Student: The target is a HEAT repeat domain-containing protein from Streptomyces: MLTGLAELDEWGVPAPESLGGRVRAAVLAELPLLMGCLTDPDPFVRQAAIRLACVGTRPADPAVVRTLADLHESDPSALTRADALTALSLLDPDPATVRDREATALDDRDREVRLAAALSGLDRAEPPYPAALMAVVATARTSS
The starting nanobody is: EVQLVESGGGLVQAGGSLRLSCVASGITLDDSVMAWYRQPPGNERDWVATIYGDDTYYADSVKGRFTVSRDNAKNTLYLQMNSLEPEDTATYYCWDSDNDIWGQGTLVTVSS

Predicted structure:
Amino acid sequence: MLTGLAELDEWGVPAPESLGGRVRAAVLAELPLLMGCLTDPDPFVRQAAIRLACVGTRPADPAVVRTLADLHESDPSALTRADALTALSLLDPDPATVRDREATALDDRDREVRLAAALSGLDRAEPPYPAALMAVVATARTSS
Amino acid sequence: EVQLVESGGGLVQAGGSLRLSCVASGITLDDSVMAWYRQPPGNERDWVATIYGDDTYYADSVKGRFTVSRDNAKNTLYLQMNSLEPEDTATYYCWDSDNDIWGQGTLVTVSS
Repeated sequence: MLTGLAELDEWGVPAPESLGGRVRAAVLAELPLLMGCLTDPDPFVRQAAIRLACVGTRPADPAVVRTLADLHESDPSALTRADALTALSLLDPDPATVRDREATALDDRDREVRLAAALSGLDRAEPPYPAALMAVVATARTSS
Repeated sequence: EVQLVESGGGLVQAGGSLRLSCVASGITLDDSVMAWYRQPPGNERDWVATIYGDDTYYADSVKGRFTVSRDNAKNTLYLQMNSLEPEDTATYYCWDSDNDIWGQGTLVTVSS
């Protein structure tokens, strides 16, 4: 939550003159390059590109959403799959698809993916939190 | 087949105005990110302006002089260029993020 740092609209888009707004403009200026970085062979490059997409392409760019969905479903790196899931929860405009993806990911074999799903669900929930989400958070803190 | 075709370029004196158009075919324009880039003679392609939904973004060198807009009924992206300077001389390209395609470019020459 960035309420004290910059003014944001309902999609989390920062004001144009703010630091966040200048970062967003820089990302949009290089969007063709960013799209290539999402599929770079180096997982650190892919993970950095995912984070930049969250800053620069809110609300959803359809091409970015499709690429992130592919990364979440099939990337060999659990961290990349988890990062993509988190980004999709922020960027994908279809709330039913977001909820279904998160629900499936709560049972993922990889701890990073389960935790990302639980945290994304909790970010939208209000107390009292659903017991299923809290159970995943507790379980994700233990080894597989 | 999806295509973008730019038009509206030409020779104009410094201080003048031009309106570039980018017509899409084979696709219906929507809220995808679309942008204008330019390549000055002998130089690399530079970002000019982006439209993203109802929001617009501009390179510092063109702020206040250029306006990007979109007319989805005409499947057309526009770039209104005012107060043109010789440094604006370039081939201007439009880009659509959803299909990752570029137009062929339209040449703008701004003379002193």

Tutor: All the structures and shifts in binding discussed here are computed predictions, not experimental observations.

Student: Numbering each chain sequentially, what happens with aspartate in place of the binder's Tyr52, in CDR2?

Tutor: That design is predicted to bind far more weakly. Tyr52 lies against the target's Arg24, Leu28, Thr57 and Pro59, and hydrogen-bonds to the backbone of Thr57, Pro59 and Asp61. With aspartate, no reliable binding arrangement emerges, probably because a short, charged side chain cannot replace the ring's reach and surface. The starting nanobody remains the parent sequence, the one we build on and compare against.

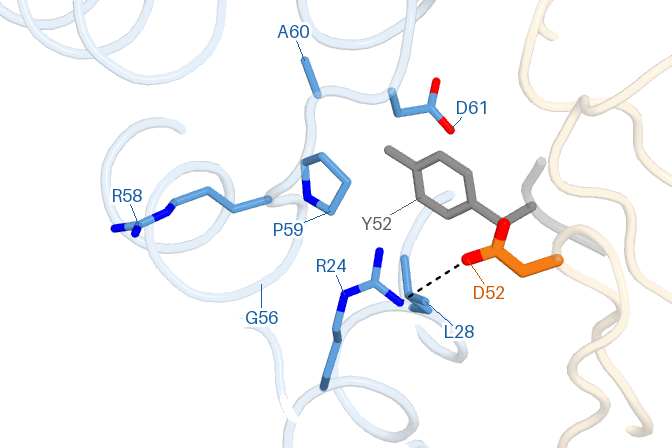
Aspartate in place of Tyr52 near target Arg24, Leu28 and Pro59, with the old side chain gray, the new one orange and target residues blue. In every panel, a dashed line is a polar contact in that particular model; the description keeps to bonds found in a majority of the models.

Student: And arginine in place of Tyr57, in the same loop?

Tutor: The modelled interaction gets much weaker. Tyr57 hydrogen-bonds to the target's Arg24 and rests on Ala25 and Leu28. The variant cannot be placed with confidence, but a positive charge beside Arg24 and these nonpolar residues is plausibly a poor match.

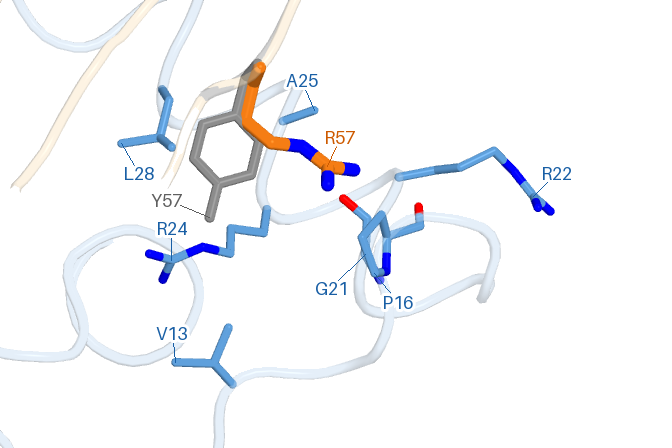
Arginine in place of Tyr57, overlaid on the parent complex near target Arg24, Ala25 and Leu28.

Student: What about tyrosine in place of Thr50, also in CDR2?

Tutor: This is expected to be a much weaker binder. Thr50 only grazes the target's Leu28, and the tyrosine design has no dependable bound structure. A light contact need not mean there is room for a ring.

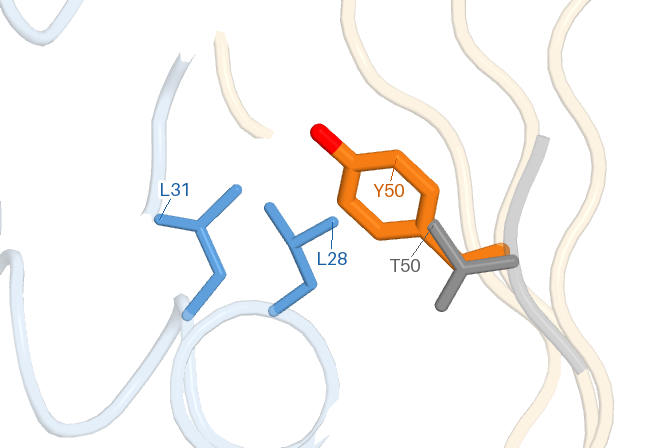
Tyrosine in place of Thr50, beside target Leu28 and Leu31.

Student: Suppose we have phenylalanine in place of Val33 in CDR1, with alanine in place of Ser97 in CDR3?

Tutor: Predicted binding is far weaker. Val33 touches the target's Leu31 and Asp61, while Ser97 gives Asp61 a hydrogen bond that alanine's side chain cannot make. The new contacts are uncertain, and either change could be responsible.

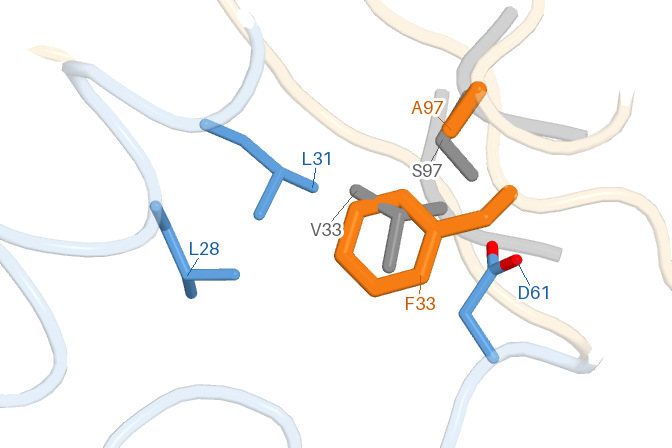
Phenylalanine in place of Val33 and alanine in place of Ser97, with target Leu28, Leu31 and Asp61.

Student: How about tyrosine in place of Val33, with asparagine in place of Asp100 in CDR3?

Tutor: This design is predicted to bind more tightly, and it becomes the parent sequence. Tyr33 keeps valine's contacts, extends to the target's Leu28 and Pro59, and hydrogen-bonds to the backbone of Arg58 and Pro59. Asn100 meets target Met35, where aspartate has no steady contact.

Nearby, the binder's Tyr37 and Trp47 engage target Leu28, while Tyr52 gives up contacts with Arg24 and Leu28 and trades its bond to the Thr57 backbone for one to Ala60. A ring with a polar tip seems well suited to leucines beside exposed backbone, though the two changes share the credit.

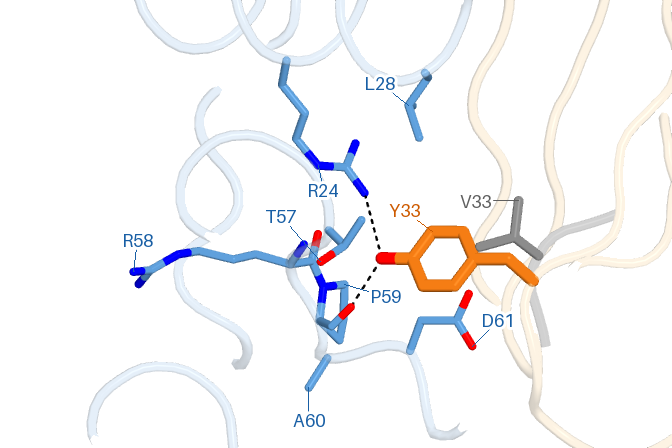
Tyrosine in place of Val33, near target Leu28, Arg58, Pro59 and Asp61.

Student: What follows from glutamine in place of Tyr57 and lysine in place of Ser97?

Tutor: A much weaker binder is expected. In the parent sequence, Tyr57 leans on the target's Arg24 and Leu28, and Ser97 bonds to Asp61. Lysine could in principle pair with that aspartate but may be too long. Without a trustworthy structure, its effect cannot be told from glutamine's.

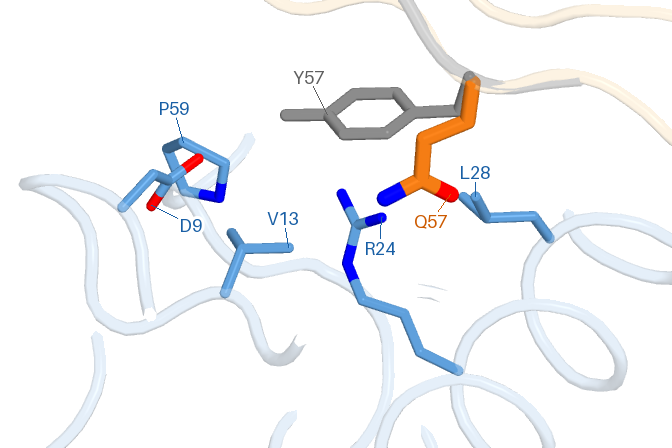
Glutamine in place of Tyr57, overlaid on the parent complex near target Arg24 and Leu28.

Student: And alanine in place of Ser97, with leucine in place of Asn100?

Tutor: The modelled interaction gets far weaker, with no well-defined complex. Alanine removes the hydroxyl that bonds to target Asp61, and leucine replaces a polar contact with target Met35. Either could matter, although a hydrophobic residue beside methionine sounds reasonable.

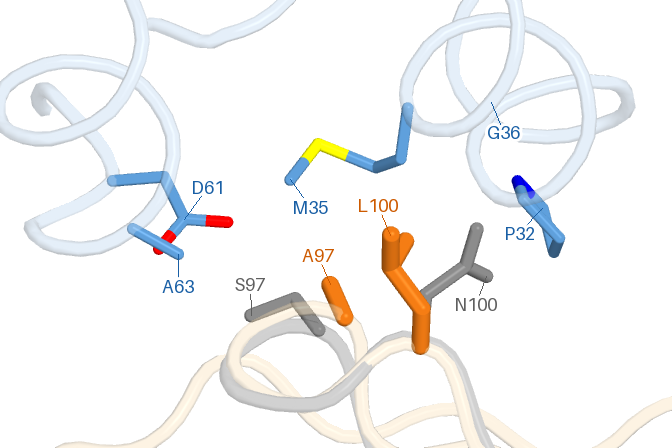
Alanine in place of Ser97 and leucine in place of Asn100, overlaid on the parent complex near target Met35 and Asp61.

Student: What of tryptophan in place of Tyr52, plus arginine in place of Ser97?

Tutor: The design is predicted to bind much more weakly. Tyr52 sits on the target's Pro59 and bonds to the Ala60 backbone, while Ser97 holds Asp61. Both replacements are larger and might crowd that target loop, but their positions are unresolved.

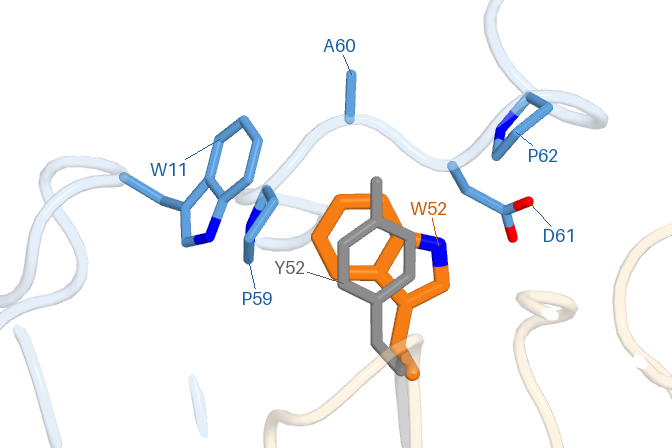
Tryptophan in place of Tyr52, overlaid on the parent complex near target Pro59, Ala60 and Asp61.

Student: How does valine in place of Trp95, in CDR3, fare?

Tutor: It is expected to give a far weaker binder. Trp95 spreads over the target's Leu31, Pro32 and Met35, a nonpolar helical patch. Valine is hydrophobic too, but presumably too small to cover it, and no convincing complex forms in the prediction.

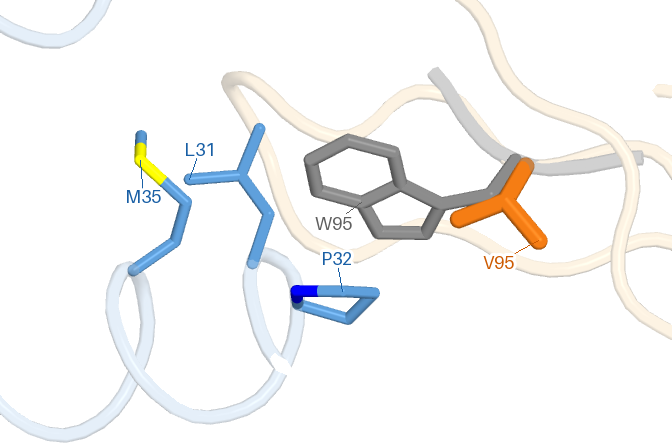
Valine in place of Trp95, overlaid on the parent complex near target Leu31, Pro32 and Met35.

Student: And phenylalanine in place of Asn100, by itself?

Tutor: The modelled interaction becomes much weaker. Asparagine rests against target Met35, whereas the phenylalanine design finds no clear placement. This isolated change suggests that the position has little tolerance for a bulky, nonpolar ring.

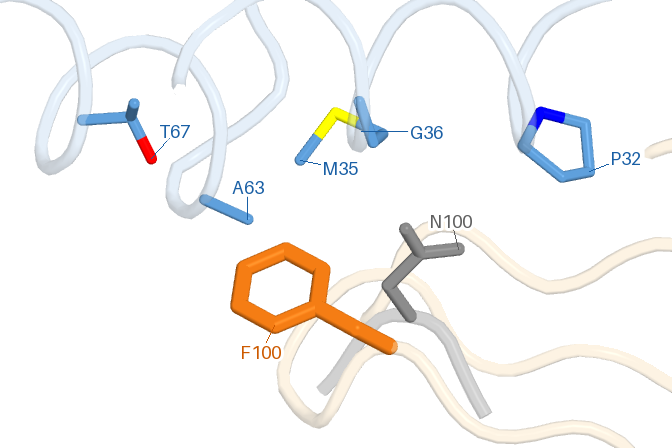
Phenylalanine in place of Asn100, overlaid on the parent complex near target Pro32, Met35 and Gly36.

Student: What does leucine in place of Tyr57 do?

Tutor: That design is predicted to bind far more tightly and is the new parent sequence. Tyrosine contacts the target's Arg24 and Leu28, while leucine settles on Ala25. The binder's Tyr37 and Trp47 also lose their contacts with Leu28, so the contacts alone do not explain the gain. A compact, uncharged side chain may simply fit this helix better than tyrosine or arginine.

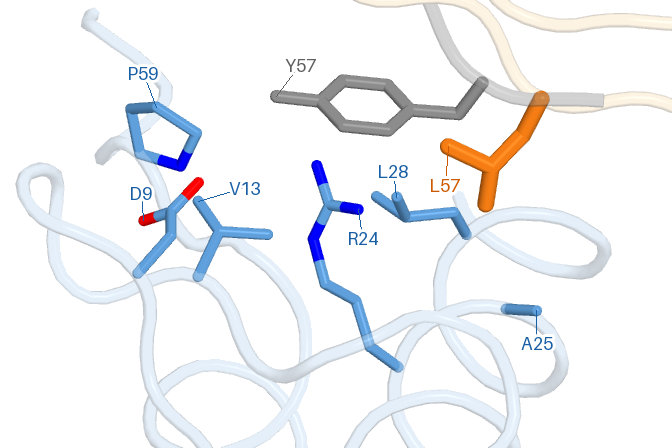
Leucine in place of Tyr57, beside target Arg24, Ala25 and Leu28.

Student: Then tyrosine in place of Leu57, together with lysine in place of Ser97?

Tutor: Expect a much weaker binder, with no reliable bound arrangement. This removes the favorable leucine on target Ala25 as well as the serine bonded to Asp61. Restoring tyrosine should be costly already, so lysine's share is unclear.

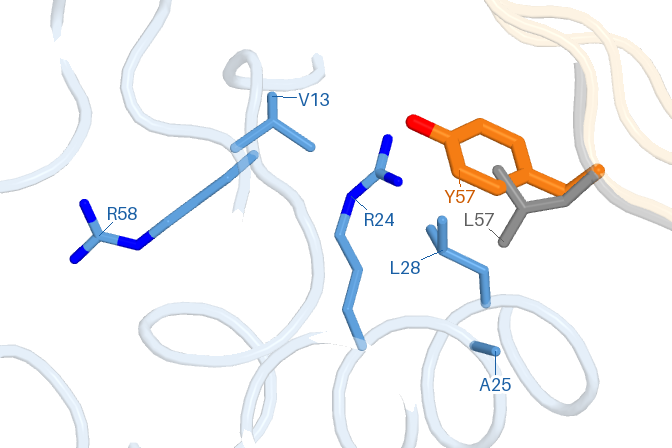
Tyrosine in place of Leu57, overlaid on the parent complex near target Arg24, Ala25 and Leu28.

Student: What about tyrosine in place of both Ser32 in CDR1 and Asp55 in CDR2?

Tutor: The modelled interaction gets stronger, and both changes enter the parent sequence. Ser32 only brushes the target's Asp61 and Pro62, whereas Tyr32 lies against Pro62 and Ala63. Asp55 has a salt bridge to target Arg24; Tyr55 exchanges it for a hydrogen bond to Asp9 and contact with Trp11, Val13 and Pro59. The binder's Tyr52 also reaches Pro62. The wider nonpolar coverage probably outweighs the lost charge pair.

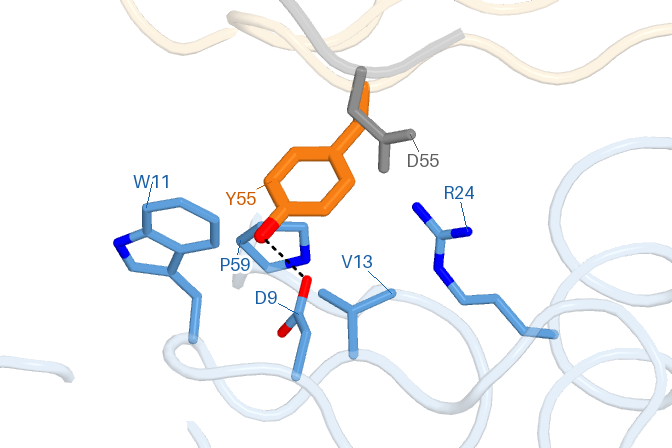
Tyrosine in place of Asp55, with target Asp9, Trp11, Val13, Arg24 and Pro59.

Student: And histidine in place of Tyr33, with tryptophan in place of Tyr55?

Tutor: This design is predicted to bind far more weakly. It removes the hydroxyls suited to bonding with the target's Arg58 and Pro59 backbone and with Asp9, and it reshapes both rings. The new contacts are uncertain, but aromatic character alone seems insufficient at one or both positions.

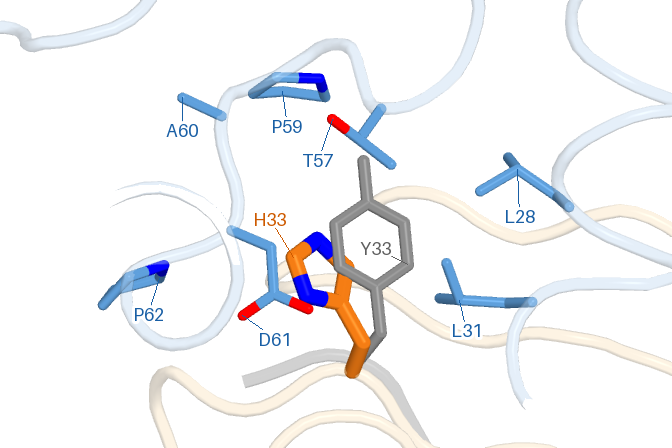
Histidine in place of Tyr33, overlaid on the parent complex near target Leu28, Leu31, Pro59 and Asp61.

Student: How about phenylalanine in place of Tyr33, and glutamine in place of Asp98 in CDR3?

Tutor: The modelled interaction gets much weaker. Phe33 still touches the target's Leu28, Leu31 and Asp61, adding Thr57 and a bond from its own backbone to Asp61, but the bonds to Arg58 and Pro59 disappear. Asp98 holds target Arg66 by a salt bridge and a backbone hydrogen bond, whereas Gln98 merely skims Ala63 and Arg66. The binder's Tyr52 also leaves Pro62. Either set of polar losses could contribute.

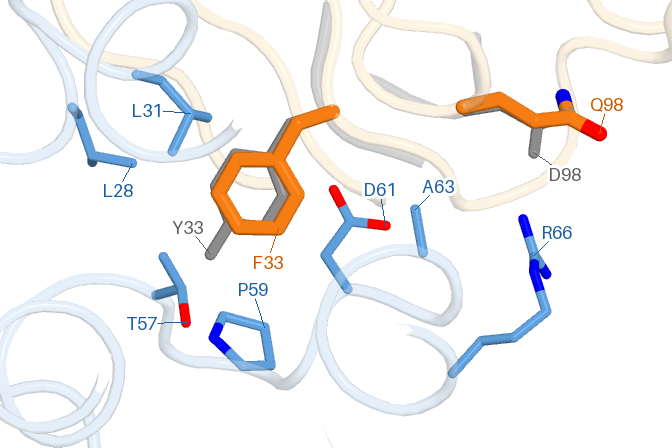
Phenylalanine in place of Tyr33 and glutamine in place of Asp98, with target Leu28, Pro59, Asp61 and Arg66.

Student: What happens with phenylalanine in place of Tyr32 and glycine in place of Asp98?

Tutor: Predicted binding is about the same, and the parent sequence stays. Phe32 keeps the contacts with target Pro62 and Ala63. Gly98 loses the salt bridge but retains the backbone bond to Arg66, and the binder's Tyr55 adds packing against Asp9. This suggests that the hydroxyl at 32 and the charge at 98 are dispensable, at least together.

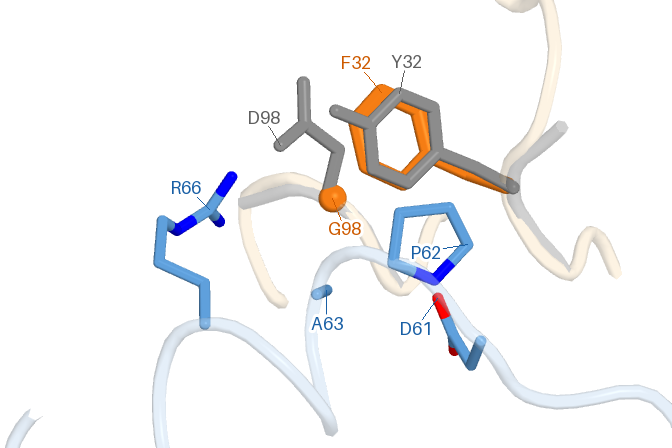
Phenylalanine in place of Tyr32 and glycine in place of Asp98, with target Pro62, Ala63 and Arg66.

Student: And aspartate in place of both Tyr55 and Asn100?

Tutor: That is expected to be a weaker binder. Asp55 regains the salt bridge to target Arg24 but gives up Asp9, Trp11, Val13 and Pro59. Asp100 hardly reaches target Pro32 and Met35, and the binder's Tyr52 loses Pro62. The restored charge pair apparently cannot make up for these losses.

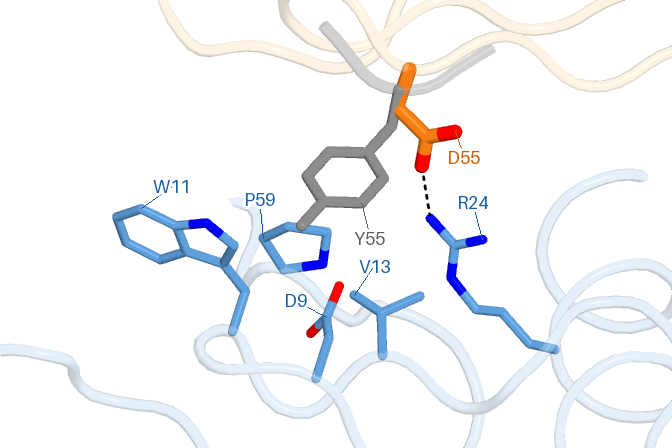
Aspartate in place of Tyr55, with target Asp9, Trp11, Val13, Arg24 and Pro59.

Student: Which design comes out best overall?

Tutor: The one with tyrosine in place of Ser32, Val33 and Asp55, leucine in place of Tyr57, and asparagine in place of Asp100. It is predicted to bind far more tightly than the start, with a confidently modelled interface: EVQLVESGGGLVQAGGSLRLSCVASGITLDDYYMAWYRQPPGNERDWVATIYGDYTLYADSVKGRFTVSRDNAKNTLYLQMNSLEPEDTATYYCWDSDNNIWGQGTLVTVSS

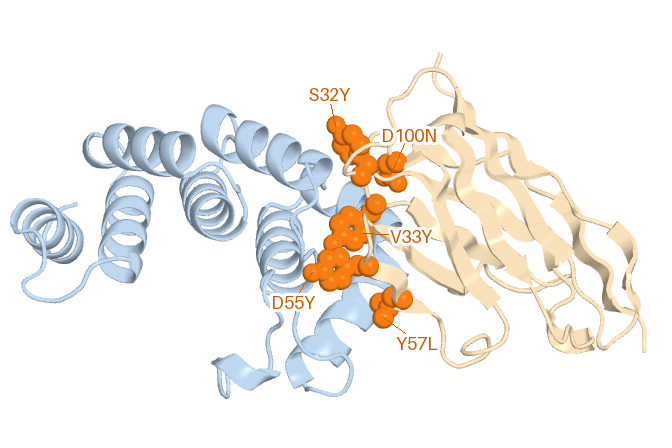
The whole final complex, with the target pale blue, the binder pale orange and side chains that differ from the start as orange spheres.

Student: So what does this target want from a binder?

Tutor: The predictions favor tyrosines at binder positions 33, 52 and 55, combining ring contacts with hydrogen bonds to the target's backbone from Arg58 to Ala60 and to Asp9. They favor an aromatic ring at 32 against target Pro62 and Ala63, leucine at 57 against Ala25 and Leu28, and tryptophan at 95 over Leu31, Pro32 and Met35. The binder's framework residues Tyr37, Trp47 and Trp102 add support around target Ala29 and Pro32.

In CDR3, the favored pattern is a modest polar residue at 100, a backbone bond from 98 to target Arg66, and serine at 97 facing Asp61, although that serine is never changed alone. The predictions argue most directly against aspartate at 52, valine at 95, arginine at 57, and bulky rings at 50 or 100.